The target is a bacterial Smr domain-containing protein. Its binding site consists mostly of loops, where exposed hydrophobic side chains lie among charged ones, with a few basic residues contributed by neighboring helices.

Target sequence: MVKIINLEAGMPTVEQAQVRLLSEIRRARAERATAVKIIHGYGSSGVGGKLRTAMRSYLAQLRRGGKVGCYVAGEDWSVFHSEARELLSSCPELKRDRDLELGNPGITIALL

The starting design is a 74-residue minibinder with three helices: SDEELEELHEEAKELFRKYVKKAKKKGSMKKSEKMRLLRKFQKIARIAKKRGNDKIIEQAIAAMIFVVEEFGDN

Predicted complex (target, then binder):
């Protein structure tokens, strides 16, 4: 099962988005999701790519803490990228993801 | 040469992205486009195998599997 986490909704601050991301990951794990598709955006009036940068940095911290497995930036969400292939192997449902191969910089895919 | 293999692979990846993007927009991929991708990556895999380039072999096979699984309905 893949859970979609929309962090862009409500125009949150970075701190609000970090709290929400961790909470949503915990909920997704409790629901036995295999992966999460995180929507953080990449450009906007007012914030630019700050949410994207912050959420990917936070995901790196969460991975070091064992809270997530591998993750792939939407720019690299392609069968040509080794970590994307690991995600696709671990969660075959992702093969039908609408953003696969499209280079959507507003998402990040993470294995739980 | 290894440089020629890398150039062929990059060209094939660019074509793959173009056809996949088009196919997602239209809902299907043309048979001629599918066959062109499959032939290009088969050639690349063959050359990469002769040169011992495991990374390119893996990527070429992954591209062919993706085309067959997602657009190989005919």
């Amino acid at each position: 099962m893949v859970k979609i986490i929309n962090l862009e909704a409500g125009m949150p601050t970075v701190e609000q988005a970090q709290v929400r991301l961790l909470s949503e990951i915990r909920r997704a794990r409790a629901e036995r999701a295999t992966a999460v598709k995180i929507i953080h955006g990449y450009g906007s009036s007012g914030v630019g790519g700050k949410l994207r940068t912050a959420m990917r940095s936070y995901l790196a911290q969460l991975r070091r803490g064992g809270k997530v497995g591998c993750y792939v930036a939407g720019e690299d969400w392609s069968v040509f990228h080794s970590e994307a292939r690991e995600l696709l192997s671990s969660c075959p449902e992702l093969k039908r993801d609408r953003d696969l191969e499209l280079g959507n910089p507003g998402i990040t895919i993470a294995l739980l | 040469s290894d440089e020629e293999l890398e150039e062929l692979h990059e060209e094939a990846k660019e074509l793959f992205r173009k056809y996949v993007k088009k196919a997602k927009k239209k809902g299907s991929m043309k048979k001629s486009e599918k066959m062109r991708l499959l032939r290009k990556f088969q050639k690349i895999a063959r050359i990469a195998k002769k040169r011992g380039n495991d990374k390119i072999i893996e990527q070429a096979i992954a591209a062919m599997i993706f085309v067959v699984e997602e657009f190989g309905d005919n």

All structures here are computed, and every statement about binding is a prediction drawn from a modeled interface, not a measurement. Mutations are always in the binder, and residues numbered 78 or higher always belong to the target.

At the start, the target's Phe80 rests against Lys13 and Phe16 of the binder's first helix, Phe41 of the second, and Gln59 and Ala63 of the third. Further along the first helix, Val20, Lys21 and Lys24 meet the target loop spanning Asp97 to Leu102. On the third, Phe66 covers Val79 and Leu100, Glu58 and Glu69 form salt bridges with Arg85 and Lys95, and Glu70 lies against Lys95. This design is the first running best.

The first variant changes lysine 21 to phenylalanine, phenylalanine 41 to threonine and alanine 63 to valine. Its predicted engagement with the target fades sharply. No reliable docked structure emerges, so only the old contacts offer clues. Lys21 lay against Leu102, while Phe41 and Ala63 both bordered Phe80. Removing a ring on one side of Phe80 and adding a branch on another may spoil its seat.

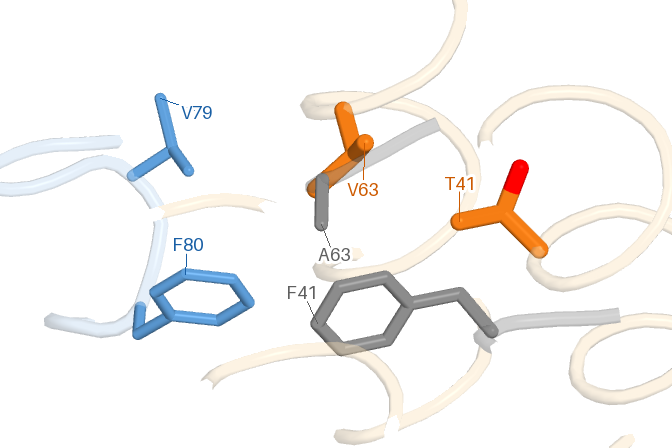
Alanine 63 to valine and phenylalanine 41 to threonine near Val79 and Phe80, with old side chains in gray, new ones in orange and target residues in blue. In every panel, a dashed line is a polar contact in that particular model; a bond that most other predictions lack is treated as absent in the text.

Another variant changes lysine 13 to glutamate, phenylalanine 41 to leucine and glutamate 70 to methionine. Versus the running best, it is predicted to be the weaker binder. Glu13 still touches Phe80, but Leu41 does not, and Met70 lies against Arg96 instead of Lys95. The binder's His9 now reaches Phe80, and Gln59 hydrogen-bonds to that residue's backbone. These gains may not repay the lost aromatic contact.

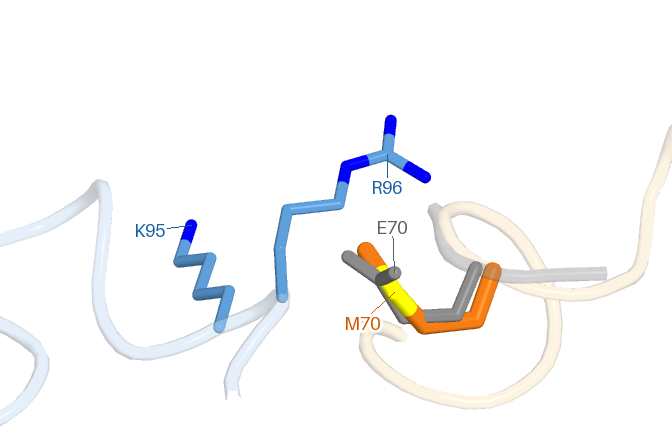
Glutamate 70 to methionine beside the target's Lys95 and Arg96.

With lysine 13 to tryptophan, glutamine 59 to tryptophan and alanine 62 to methionine, the binder is expected to lose much of its affinity. The model cannot place it with confidence. Lys13 and Gln59 already touched Phe80, and Ala62 grazed Val79 and Arg85, so the larger side chains plausibly crowd this region.

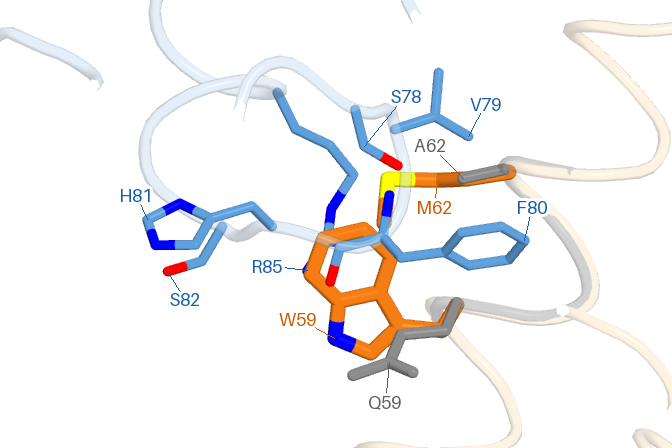
Glutamine 59 to tryptophan and alanine 62 to methionine, overlaid on the earlier pose near Val79, Phe80 and Arg85.

Following phenylalanine 16 to tyrosine, glutamate 58 to alanine and phenylalanine 66 to tyrosine, the binder is predicted to bind more tightly. Tyr16 leaves Val79 but stays against Phe80 and Glu101, and now hydrogen-bonds to Glu101. Tyr66 keeps Val79 and Leu100 and also reaches Glu101. Ala58 gives up the salt bridge to Arg85, while Gln59 gains a hydrogen bond to the Phe80 backbone.

Tyrosine retains a ring for packing and adds a hydroxyl, which seems well suited to a hydrophobic patch edged by a carboxylate. No mutation can be credited alone, and all three are carried into the new running best.

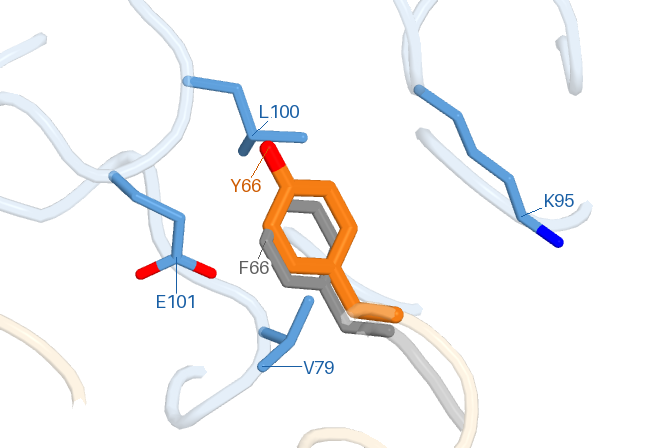
Phenylalanine 66 to tyrosine among the target's Val79, Lys95, Leu100 and Glu101.

A variant with lysine 13 to tyrosine, phenylalanine 41 to proline and glutamate 69 to methionine loses a great deal of predicted affinity. Its position on the target is uncertain. Lys13 and Phe41 both touched Phe80, and Glu69 paired with Lys95. Methionine cannot make that salt bridge, and proline, lacking a backbone amide hydrogen, may distort the second helix.

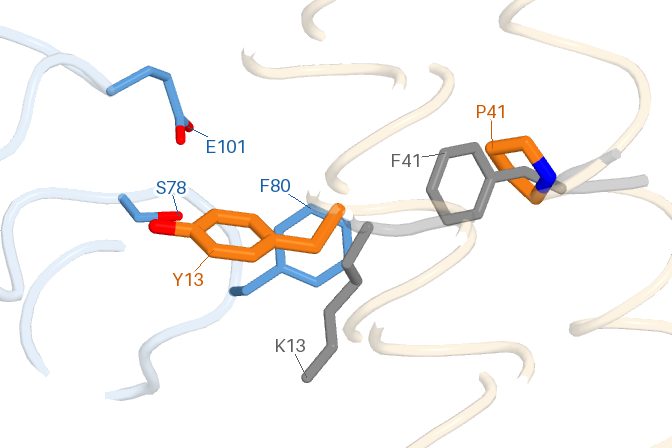
Lysine 13 to tyrosine and phenylalanine 41 to proline near Ser78, Phe80 and Glu101.

For lysine 13 to glutamate, tyrosine 16 to aspartate and lysine 24 to tryptophan, computed binding strength is far lower than for the running best. No convincing complex forms. Aspartate would replace the ring against Phe80 with a negative charge near Glu101. Tryptophan removes the flexible, amine-tipped chain that touched Leu102 and hydrogen-bonded to the backbone of Asp97 and Leu100. Either could be costly.

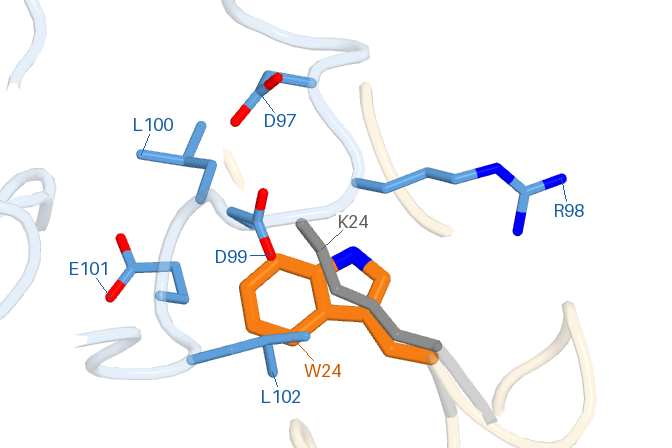
Lysine 24 to tryptophan, overlaid on the earlier pose beside the target loop from Asp97 to Leu102.

With valine 20 to serine, tyrosine 66 to phenylalanine and glutamate 70 to serine, modeled engagement with the target falls steeply. Ser20 loses Glu101, and Ser70 only brushes Lys95. Phe66 keeps Val79 and Leu100 but trades Glu101 for Lys95. Tyr16 regains Val79, while Lys24 leaves Leu102 and Ala62 leaves Val79. Thinner packing around Glu101 is a plausible cause.

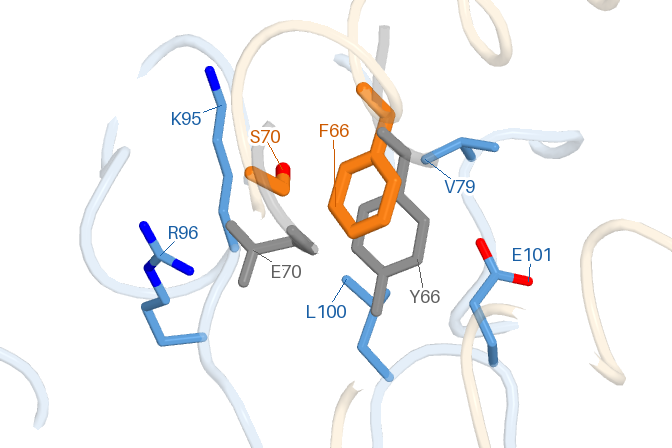
Tyrosine 66 to phenylalanine and glutamate 70 to serine near Val79, Lys95, Arg96, Leu100 and Glu101.

The next variant changes lysine 13 to aspartate, lysine 21 to arginine and lysine 24 to glycine. Against the running best, it is predicted to be much the weaker binder. It docks differently, and none of these positions keeps a stable contact. The lysines had touched Phe80, Leu102 and the loop backbone. Glycine has no side chain to reach that backbone, so a lost anchor may explain the move.

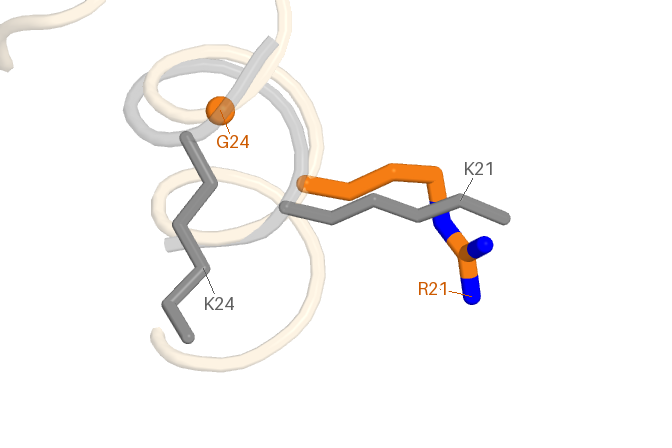
Lysine 24 to glycine and lysine 21 to arginine, with the earlier binder overlaid on the variant's pose.

The variant with valine 20 to leucine, glutamate 69 to glycine and glutamate 70 to arginine is expected to lose affinity heavily. Leu20 still meets Glu101, but Gly69 abandons the Lys95 salt bridge, and Arg70 brings a positive charge close to Arg96. Tyr66 exchanges its Glu101 contact for a hydrogen bond to the Lys95 backbone. This basic edge of the site probably resists the shift from negative to positive charge.

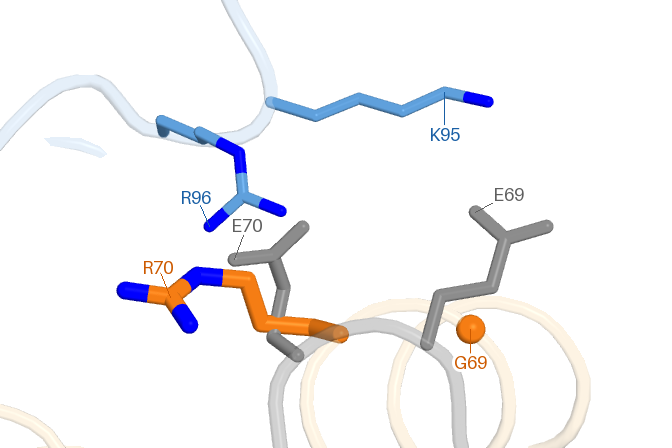
Glutamate 70 to arginine and glutamate 69 to glycine beside Lys95 and Arg96.

After aspartate 2 to leucine, lysine 55 to serine and glutamate 70 to methionine, the binder is predicted to hold the target more tightly. Positions 2 and 55 make no lasting target contact before or after. Met70 lies against both Lys95 and Arg96, whereas Glu70 met only Lys95, and Gln59 loses its backbone hydrogen bond.

Lysine and arginine have long hydrocarbon stems on which a flexible, nonpolar methionine can rest. That is the most visible explanation, although it is not isolated, and Met70 appeared earlier in a variant that fared worse. All three mutations are carried into the running best.

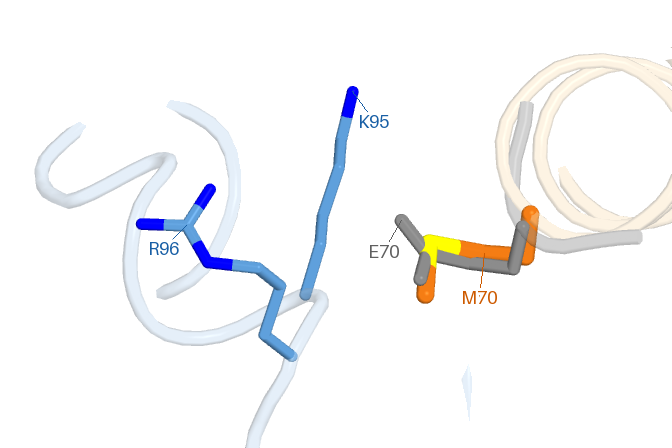
Glutamate 70 to methionine next to the target's Lys95 and Arg96.

A variant with lysine 13 to isoleucine, phenylalanine 41 to isoleucine and tyrosine 66 to leucine loses much of its computed affinity. Ile13 keeps Phe80, but Ile41 and Ala63 lose it. Leu66 retains only Leu100, and Met70 slips off Arg96, although Tyr16 picks up Val79. Hydrophobic character alone seems insufficient at 41 and 66, where the rings reach farther.

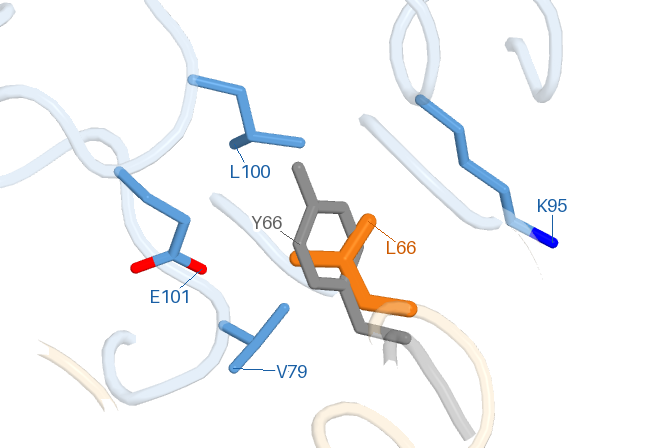
Tyrosine 66 to leucine among Val79, Lys95, Leu100 and Glu101.

For lysine 24 to alanine, glutamine 59 to phenylalanine and alanine 63 to leucine, predicted binding strength lies far below that of the running best. The binder settles elsewhere, with none of these positions holding the target. Lys24 had bonded to the backbone of Asp97, Arg98 and Leu100, which alanine cannot do. Extra bulk at 59 and 63 may also exclude Phe80.

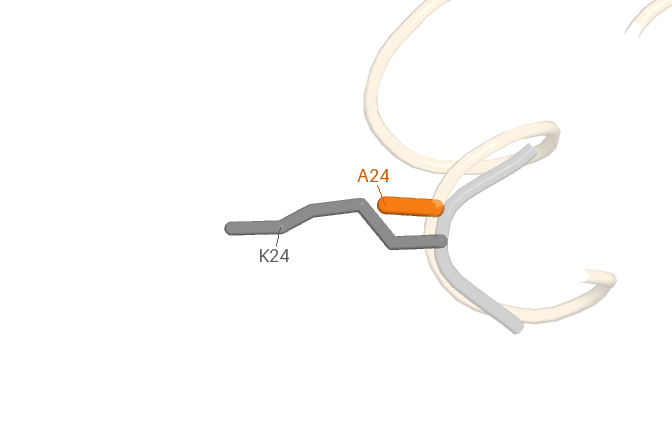
Lysine 24 to alanine, with the earlier binder overlaid on the variant's pose.

With alanine 58 to leucine, alanine 62 to glutamate and tyrosine 66 to valine, engagement is predicted to fade markedly. Leu58 only skims Arg85, and Glu62 keeps alanine's packing against Val79 and Arg85 without adding a salt bridge. Val66 loses Glu101 and hardly reaches Val79 or Leu100, while Met70 leaves Lys95 and Arg96. New contacts from Tyr16, Lys24 and Ile65 apparently cannot make up for the missing ring.

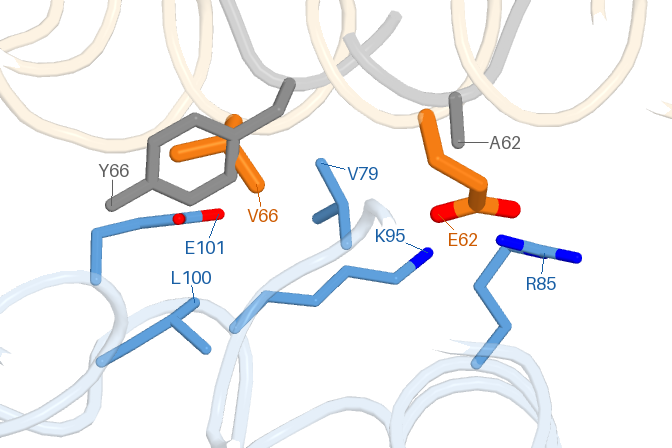
Tyrosine 66 to valine and alanine 62 to glutamate near Val79, Arg85, Leu100 and Glu101.

Another variant changes arginine 17 to isoleucine, glutamine 59 to leucine and alanine 62 to glutamate. Versus the running best, it is expected to be a far weaker binder. It has no dependable docked structure. Arg17 only grazed Phe80, and Glu62 fitted in the previous variant, so suspicion falls on replacing the polar Gln59 beside Phe80, though this remains an inference.

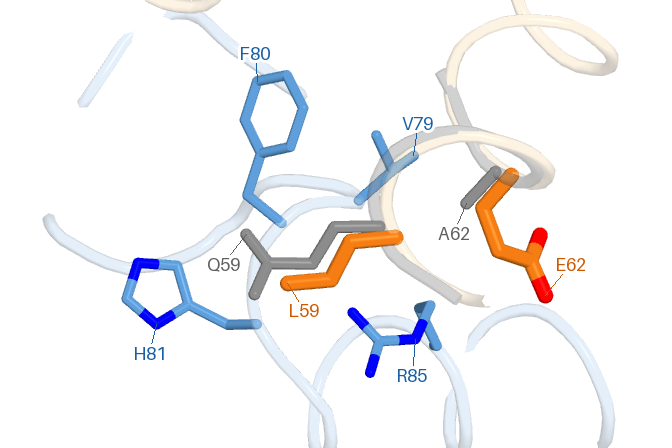
Alanine 62 to glutamate and glutamine 59 to leucine, overlaid on the earlier pose near Val79, Phe80, His81 and Arg85.

The variant with leucine 8 to glutamate, glutamate 14 to lysine and arginine 17 to lysine is predicted to keep about the affinity of the running best. Positions 8 and 14 stay clear of the target, and Lys17 gives up only a glancing touch on Phe80. The running best is unchanged.

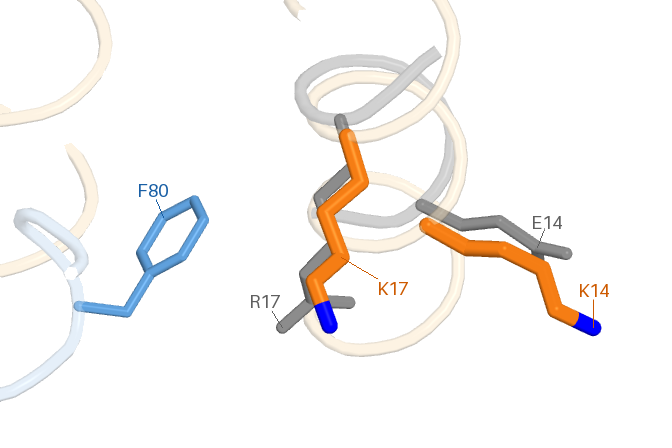
Arginine 17 to lysine and glutamate 14 to lysine, shown with the target's Phe80.

Following alanine 58 to glutamate, glutamine 59 to phenylalanine and tyrosine 66 to phenylalanine, the binder is expected to bind far less tightly. The model finds no trustworthy placement. Glu58 and Phe66 both belonged to the starting design, which did dock, so Phe59 beside Phe80 is the likeliest disruption. Losing the contact between Tyr66 and Glu101 may contribute.

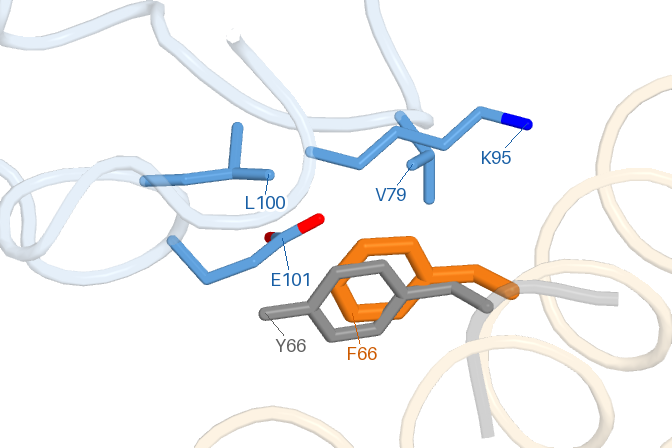
Tyrosine 66 to phenylalanine near Val79, Lys95, Leu100 and Glu101.

With glutamate 6 to lysine, lysine 25 to alanine and aspartate 54 to lysine, the binder roughly keeps its predicted affinity. None of these positions holds the target before or after, which probably explains why such changes of charge matter little. They are not carried forward.

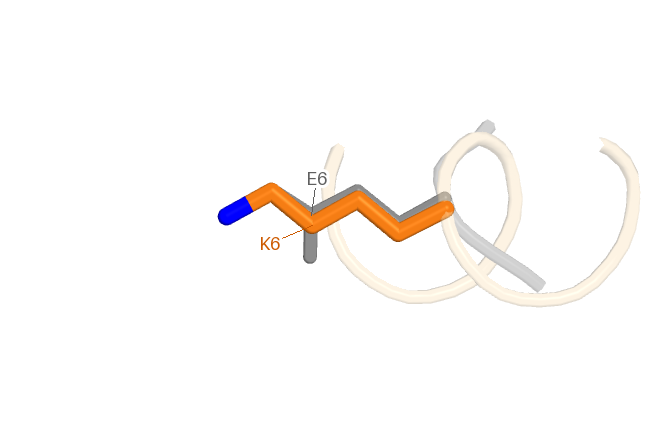
Glutamate 6 to lysine, with no target residue near enough to be drawn.

For arginine 17 to lysine, lysine 25 to alanine and aspartate 73 to asparagine, computed binding strength is about level with the running best, which stays in place. The faint contact between Arg17 and Phe80 again appears dispensable. Position 25 and position 73, in the binder's tail, make no stable contact in either form.

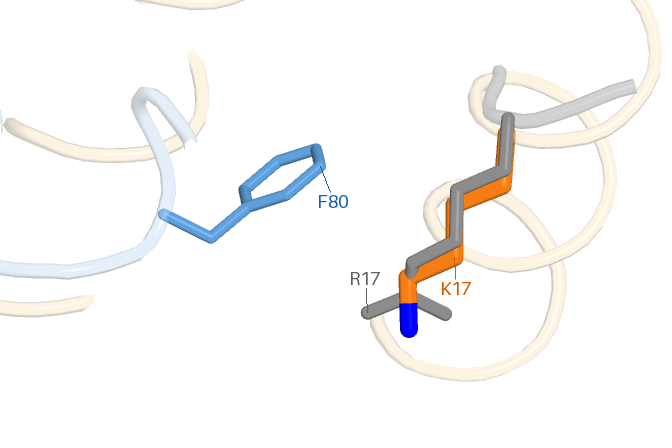
Arginine 17 to lysine, shown with the target's Phe80.

With tyrosine 16 to histidine, isoleucine 57 to threonine and methionine 70 to glutamate, predicted engagement with the target fades. His16 still lies against Phe80 and Glu101 but lacks the hydrogen bond. Glu70 loses Arg96 and scarcely meets Lys95, while position 57 stays off the target. Both interface changes undo earlier gains, and their effects cannot be separated.

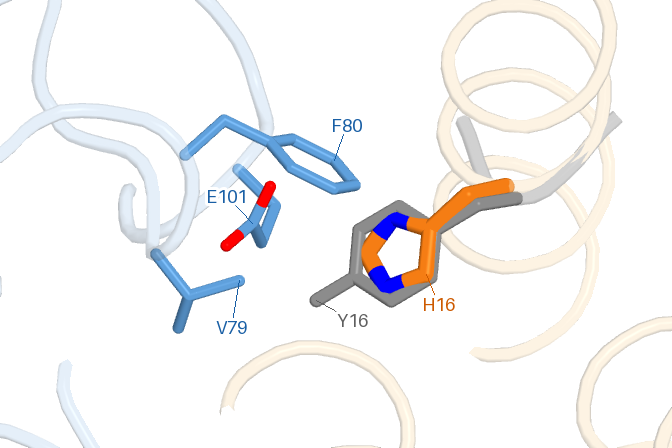
Tyrosine 16 to histidine beside Val79, Phe80 and Glu101.

The overall best therefore carries Tyr16, Ala58 and Tyr66 together with Leu2, Ser55 and Met70. Its modeled interface is confident, and it is predicted to bind far better than the starting design.

Final sequence: SLEELEELHEEAKELYRKYVKKAKKKGSMKKSEKMRLLRKFQKIARIAKKRGNDSIIAQAIAAMIYVVEMFGDN

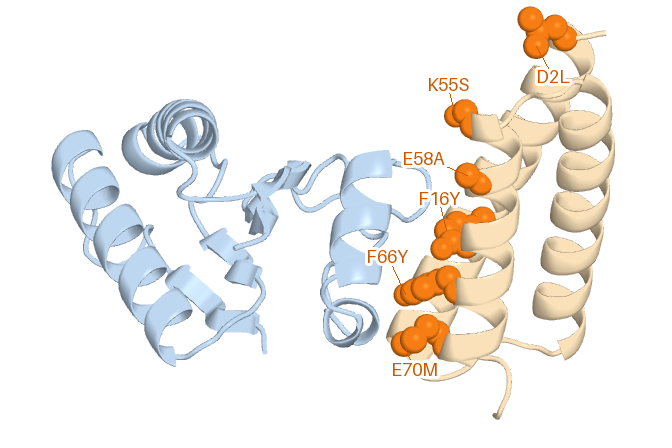
The final complex, with the target in pale blue, the binder in pale orange and side chains that differ from the start as orange spheres.

Because the mutations came in groups, the preferences are inferred from recurring patterns. The predictions favor a close-fitting seat for the target's Phe80, with rings at binder positions 16 and 41, glutamine at 59, small alanines at 62 and 63, and Lys13 alongside. They favor tyrosine at 16 to hydrogen-bond with Glu101, and tyrosine at 66 to span Val79, Leu100 and Glu101. The target's loop is best served by Val20 against Glu101, Lys21 against Leu102, and Lys24 reaching its backbone. At the basic edge, they favor Glu69 paired with Lys95 and Met70 lying along Lys95 and Arg96.

The changes to avoid, by these predictions, are nonaromatic residues at 41 or 66, hydrophobic replacements for Gln59, bulk at 63, loss of Lys24 or Glu69, and positive charge near Arg96. The Glu58 salt bridge appears dispensable, and peripheral positions such as 6, 8, 14, 25, 54 and 73 tolerate the substitutions tried.